Interviewer: The target is an acyl-CoA N-acyltransferase from Autolykiviridae.

Target sequence: MIGLIPWSDKAEAGLIVSAGADMAIIREQVENGIAQLWQYSADTGGGYIVTRIDQAGSGPELVIVLGEGRGLHDVVPQFIEAAQSLNIKSIRTHVKRQGLIRMYARHGFEVDEYVLRWK

Starting antibody Fv, each chain numbered sequentially: VH: EVQLQQSGAELVKAGASVKLSCPASGLTTNSYDMHWVKQRPEQGLEWIGRIDPSDGDTKFDPKFQGKATITADTSSNTAYLQLSSLTSEDTAVYYCARWTLFAIDYWGQGTTLTVSS VL: DIQMTQSSSSFSVSLGDRVTITCKATEDVRKNVAWYQQKPGSAPRLLISGASLLATGVPSRFSGSGSGKDYTLSITSLQTEDVATYYCQQYGTDEYTFGGGTKLEIK

Designer: All structures and binding changes here are computational predictions, unconfirmed by measurement.

Interviewer: What does heavy F102H do in the first trial?

Designer: Predicted binding is far weaker. Phe102, in CDR-H3, packs against the target's Gln36, Trp38, Ala82 and Leu86, whereas the histidine variant has no reliable docked position. A smaller, more polar ring probably suits this largely hydrophobic patch poorly.

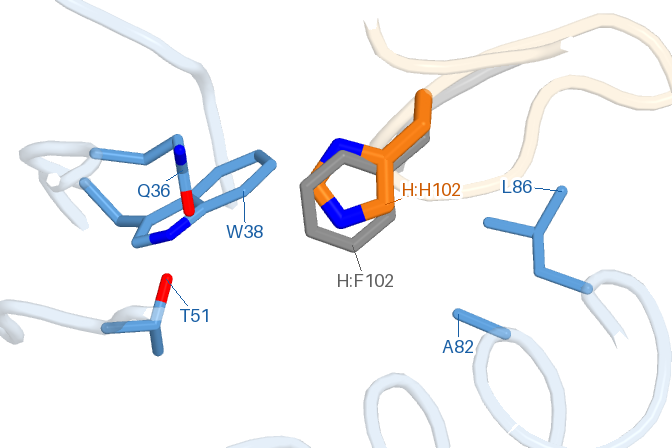
Heavy F102H overlaid on the earlier pose, with the old side chain gray, the new one orange, and target Gln36, Trp38, Ala82 and Leu86 blue. In every panel, a dashed line is a polar contact in that particular model; the discussion ignores those that don't recur across predictions.

Interviewer: And light S49V?

Designer: It is predicted to destabilize the complex severely. This framework serine only grazes target Leu86, and with valine the model cannot place the antibody confidently. A branched side chain might crowd the spot, but so faint a contact explains little.

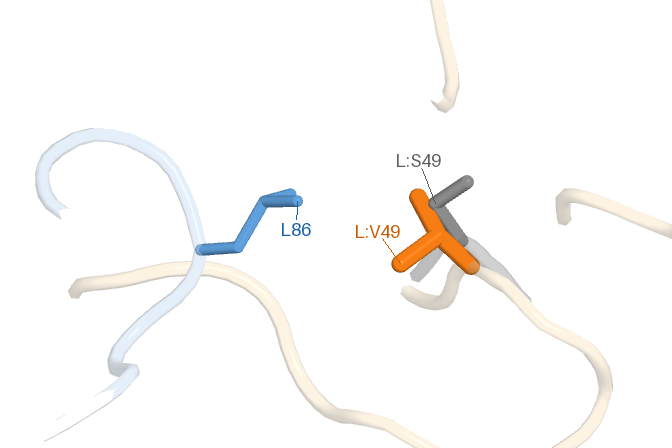
Light S49V beside target Leu86.

Interviewer: What about light L54Q together with light G92N?

Designer: The pair is expected to enhance affinity and becomes the current lead. Position 54, in CDR-L2, brushes target Leu86 and Asn87 both before and after, while position 92, in CDR-L3, makes no lasting contact either way. Light Arg30 gains a hydrogen bond to the backbone of target Val30, so the benefit may be indirect. Neither mutation can be credited alone.

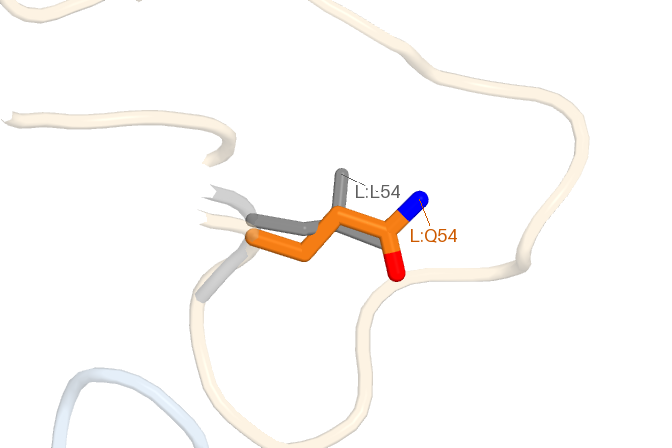
Light L54Q, with no target residue near enough to draw.

Interviewer: How does heavy R98N fare?

Designer: The variant is much less likely to bind, by the model. Arg98, in CDR-H3, forms a salt bridge with target Glu81. Asparagine is shorter and neutral, so it cannot supply that charge pairing, and no dependable pose emerges.

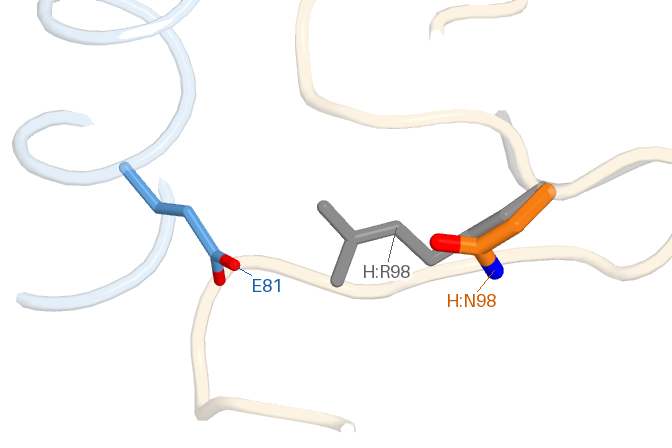
Heavy R98N overlaid on the earlier pose, near target Glu81.

Interviewer: What happens with heavy T100L?

Designer: Predicted binding is stronger, so this is now the current lead, with both light mutations retained. The CDR-H3 threonine only skims target Ala82 and Ser85, while leucine packs against Glu81 and Ala82. Its longer nonpolar side chain probably fills space along that helix. Light Thr56 also gains packing on target Ser85. The improvement comes despite heavy Asp105 losing its hydrogen bond to Ser85 and sitting near the similarly charged Glu81.

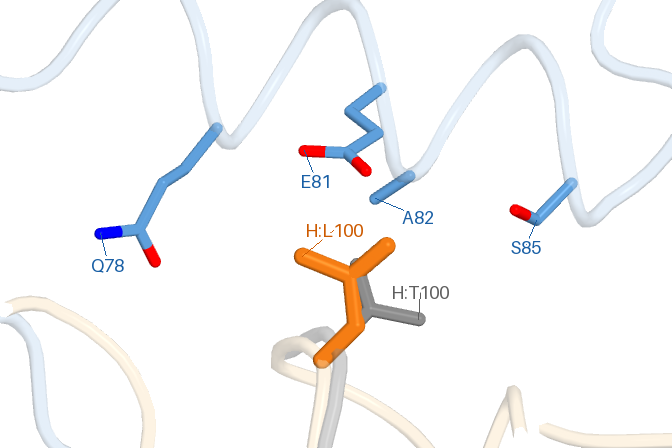
Heavy T100L with target Gln78, Glu81, Ala82 and Ser85.

Interviewer: And heavy T29Y?

Designer: Expected affinity is essentially unchanged, so the current lead stays. Neither residue at this CDR-H1 position holds a steady contact with the target. Heavy Asp105 recovers its hydrogen bond to target Ser85, without evident benefit.

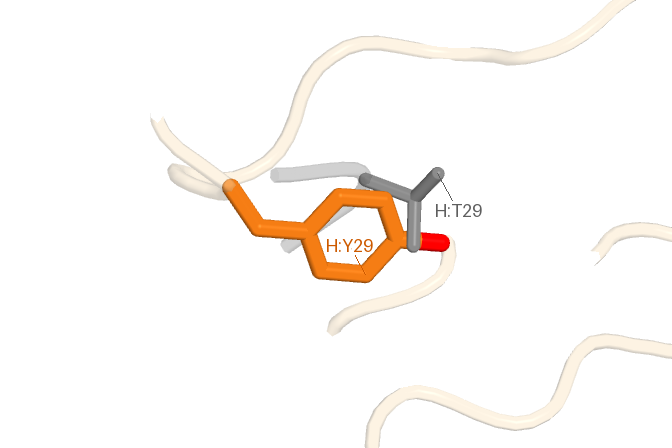
Heavy T29Y, with the old binder overlaid on the new pose and no target residue close enough to draw.

Interviewer: Suppose heavy D105E is combined with light Y91F?

Designer: Together they are expected to reduce affinity and are dropped. In CDR-H3, the longer glutamate packs on and hydrogen-bonds to target Ser85, but its negative charge remains near Glu81. In CDR-L3, phenylalanine packs on target Leu4 as tyrosine does. Meanwhile heavy Tyr32 loses its packing on target Gln78 and its hydrogen bond to Glu81. Those losses may outweigh the gains, though the two mutations' effects cannot be separated.

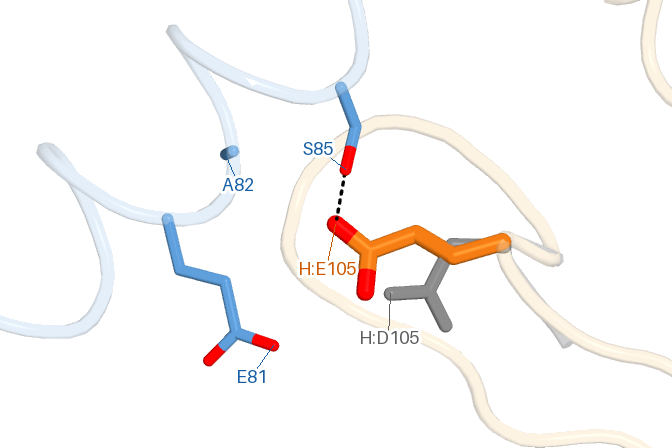
Heavy D105E with target Glu81, Ala82 and Ser85.

Interviewer: What about heavy T29Y with light R30K?

Designer: Predicted binding is about the same, and neither is kept. Heavy position 29 again makes no steady contact. In CDR-L1, lysine preserves arginine's packing on target Glu31 but loses the hydrogen bond to Val30's backbone, while light Thr56 gains packing on target Asn87. That hydrogen bond therefore looks dispensable here.

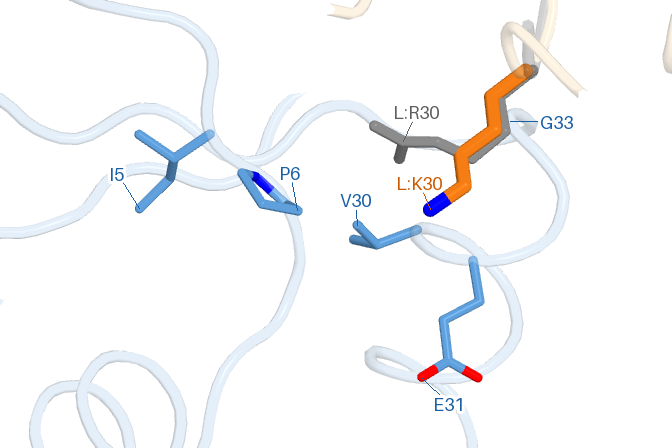
Light R30K with target Ile5, Pro6, Val30, Glu31 and Gly33.

Interviewer: What does heavy F102S give?

Designer: A large predicted destabilization of the complex. In the current lead, Phe102 touches target Leu62 as well as Gln36, Trp38, Ala82 and Leu86. Serine yields no trustworthy pose. Taken with histidine, this suggests the patch needs a bulky nonpolar side chain.

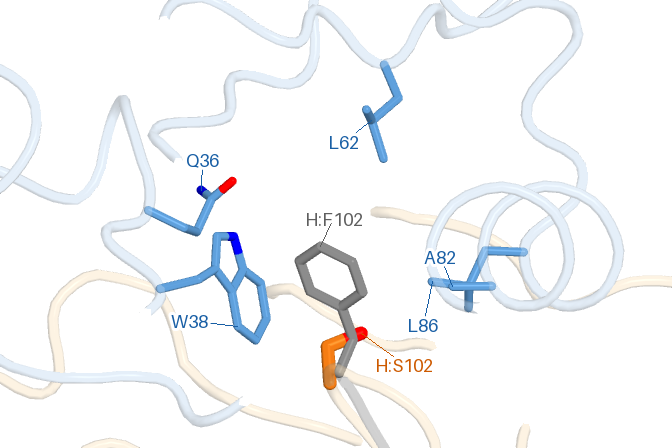
Heavy F102S overlaid on the earlier pose, among target Gln36, Trp38, Leu62, Ala82 and Leu86.

Interviewer: And heavy L100Y?

Designer: By the model, that antibody is far less likely to bind. Leucine's packing on target Glu81 and Ala82 gives way to an uncertain placement. I infer that space is limited: leucine fills it better than threonine, but tyrosine's rigid ring is too large.

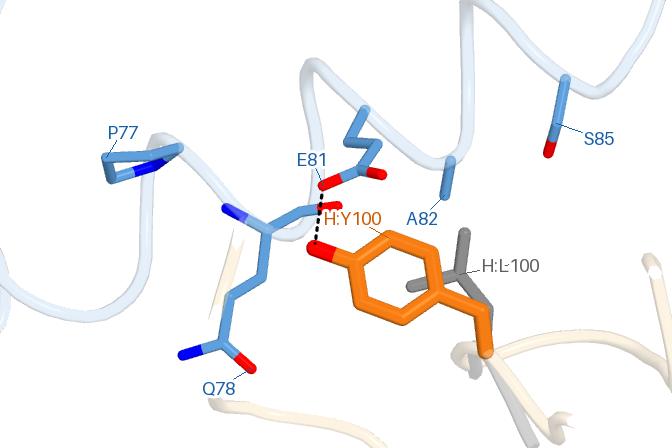
Heavy L100Y with target Pro77, Gln78, Glu81, Ala82 and Ser85.

Interviewer: How about heavy R98G?

Designer: It is expected to reduce affinity sharply. Glycine removes the side chain that pairs with target Glu81, and no convincing complex results. It might also loosen the base of the loop, though lost charge is what it shares with asparagine.

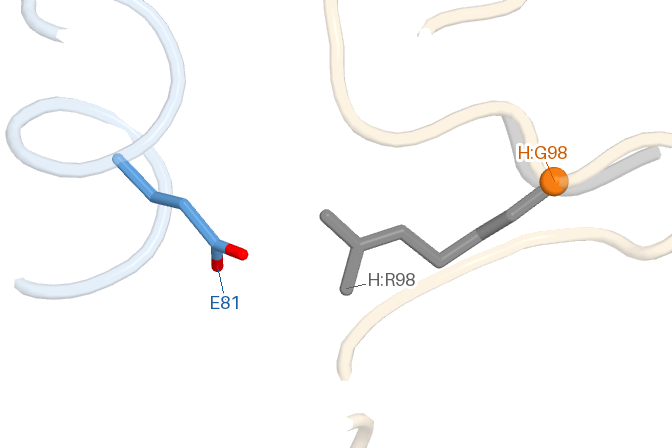
Heavy R98G overlaid on the earlier pose, near target Glu81.

Interviewer: What does heavy R98N do now that Leu100 is present?

Designer: Predicted binding is again much weaker, with no reliable pose. Leucine's added packing apparently cannot replace the salt bridge to target Glu81.

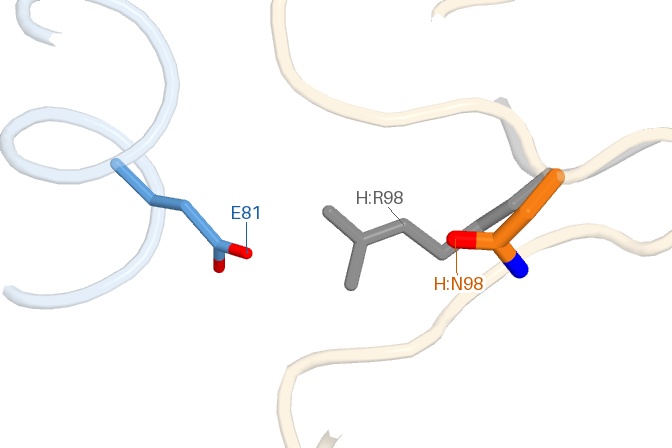
Heavy R98N and target Glu81, with the variant overlaid on the earlier pose.

Interviewer: And heavy D105Y?

Designer: It is predicted to destabilize the complex, so aspartate stays. Tyrosine removes the negative charge near target Glu81 and packs on Ser85 and Leu86, yet heavy Tyr32 loses its packing on target Gln78. That contact also disappears in the trial containing D105E, so a larger residue here may shift the neighboring loop.

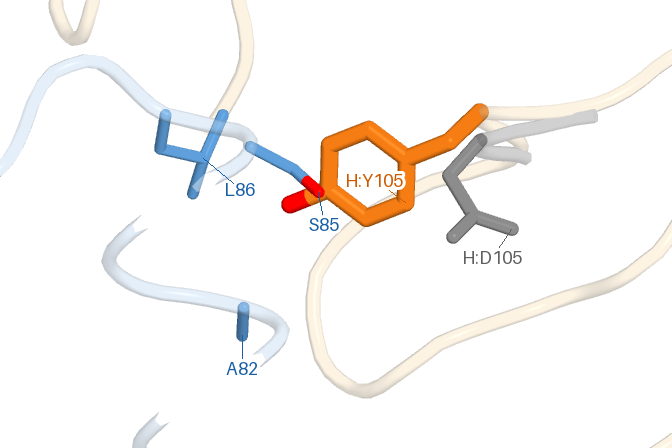
Heavy D105Y with target Ala82, Ser85 and Leu86.

Interviewer: What comes of heavy L101Q?

Designer: Expected affinity falls steeply. Leu101, in CDR-H3, nestles among target Ile2, Trp38, Gln78, Phe79 and Ala82, while the glutamine variant cannot be placed with confidence. Burying a polar amide in this mostly hydrophobic pocket is probably costly.

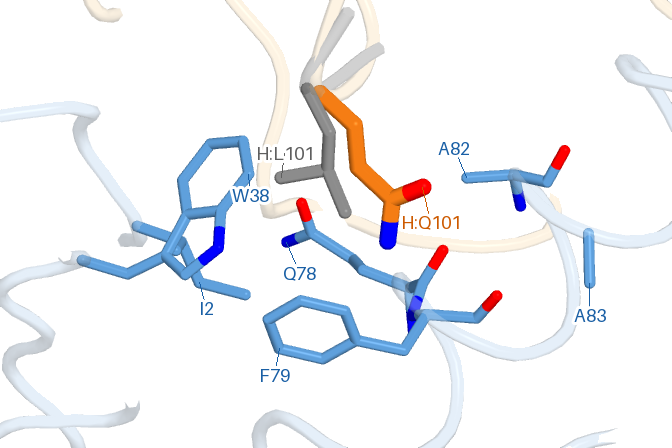
Heavy L101Q overlaid on the earlier pose, among target Ile2, Trp38, Gln78, Phe79, Ala82 and Ala83.

Interviewer: And light Y96L?

Designer: The variant is about as likely to bind, by the model, and is not adopted. This CDR-L3 position has no persistent target contact with either residue. Heavy Asp105 regains its hydrogen bond to target Ser85, again to no clear advantage.

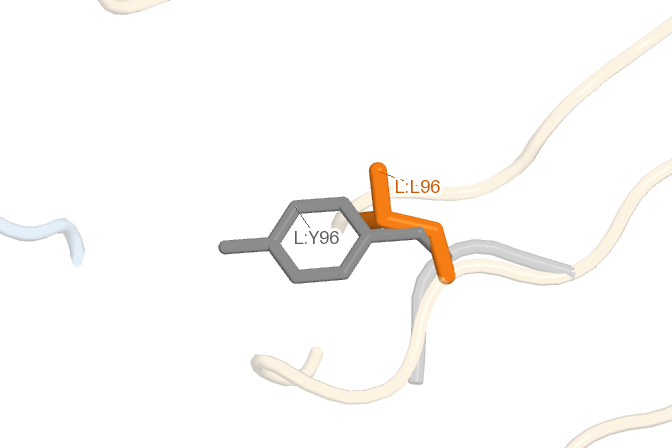
Light Y96L, with no target residue within drawing range.

Interviewer: What about heavy L101I with light R30L?

Designer: Predicted binding holds roughly level, leaving the current lead in place. Isoleucine touches the same pocket residues as leucine, consistent with a need for nonpolar character. Light Leu30 trades arginine's contacts with target Val30 and Glu31 for packing on target Asn32 and Gly33. Light Ser49 gains packing on target Leu86, and heavy Phe102 loses target Gln36. Opposing effects could be cancelling.

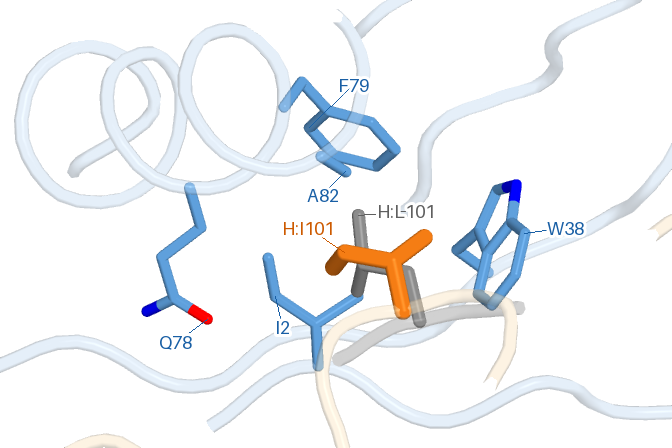
Heavy L101I among target Ile2, Trp38, Gln78, Phe79 and Ala82.

Interviewer: Which design is best overall?

Designer: The one carrying light L54Q, light G92N and heavy T100L. Its predicted binding is far stronger than the starting antibody's, and its modelled interface is confident.

Final sequence: VH: EVQLQQSGAELVKAGASVKLSCPASGLTTNSYDMHWVKQRPEQGLEWIGRIDPSDGDTKFDPKFQGKATITADTSSNTAYLQLSSLTSEDTAVYYCARWLLFAIDYWGQGTTLTVSS VL: DIQMTQSSSSFSVSLGDRVTITCKATEDVRKNVAWYQQKPGSAPRLLISGASLQATGVPSRFSGSGSGKDYTLSITSLQTEDVATYYCQQYNTDEYTFGGGTKLEIK

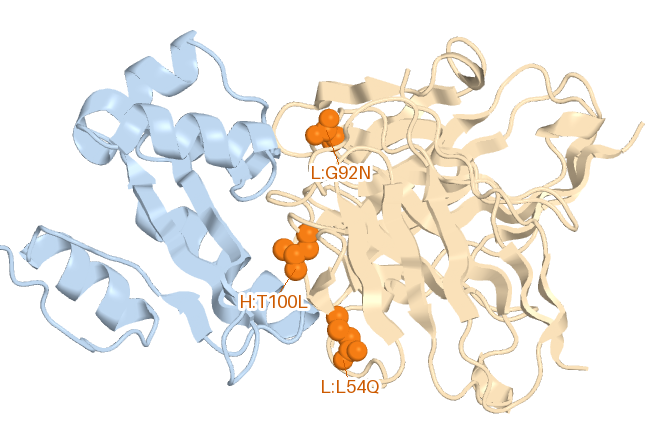
The whole final complex, with the target pale blue, the antibody pale orange and the changed side chains as orange spheres.

Interviewer: What does this target want from a binder?

Designer: The predictions favor a CDR-H3 that pairs one well-placed charge with snug hydrophobic packing. That means arginine at heavy 98 for target Glu81, leucine at 100 against Glu81 and Ala82, leucine or perhaps isoleucine at 101, and phenylalanine at 102, the latter two positions both contacting target Trp38.

Around that core, the modelled supports include heavy Tyr32 on target Gln78 and Glu81, light Thr56 hydrogen-bonding to the backbone around target Ser85, light Leu53 on target Ile53 and Pro60, and light Tyr91 on target Leu4. The predictions also favor light Gln54 and Asn92 as a pair, while heavy 29 and light 30 and 96 appear tolerant.

They argue against losing Arg98, putting polar residues at heavy 101 or 102, and introducing tyrosine at heavy 100, larger residues at heavy 105 or valine at light 49.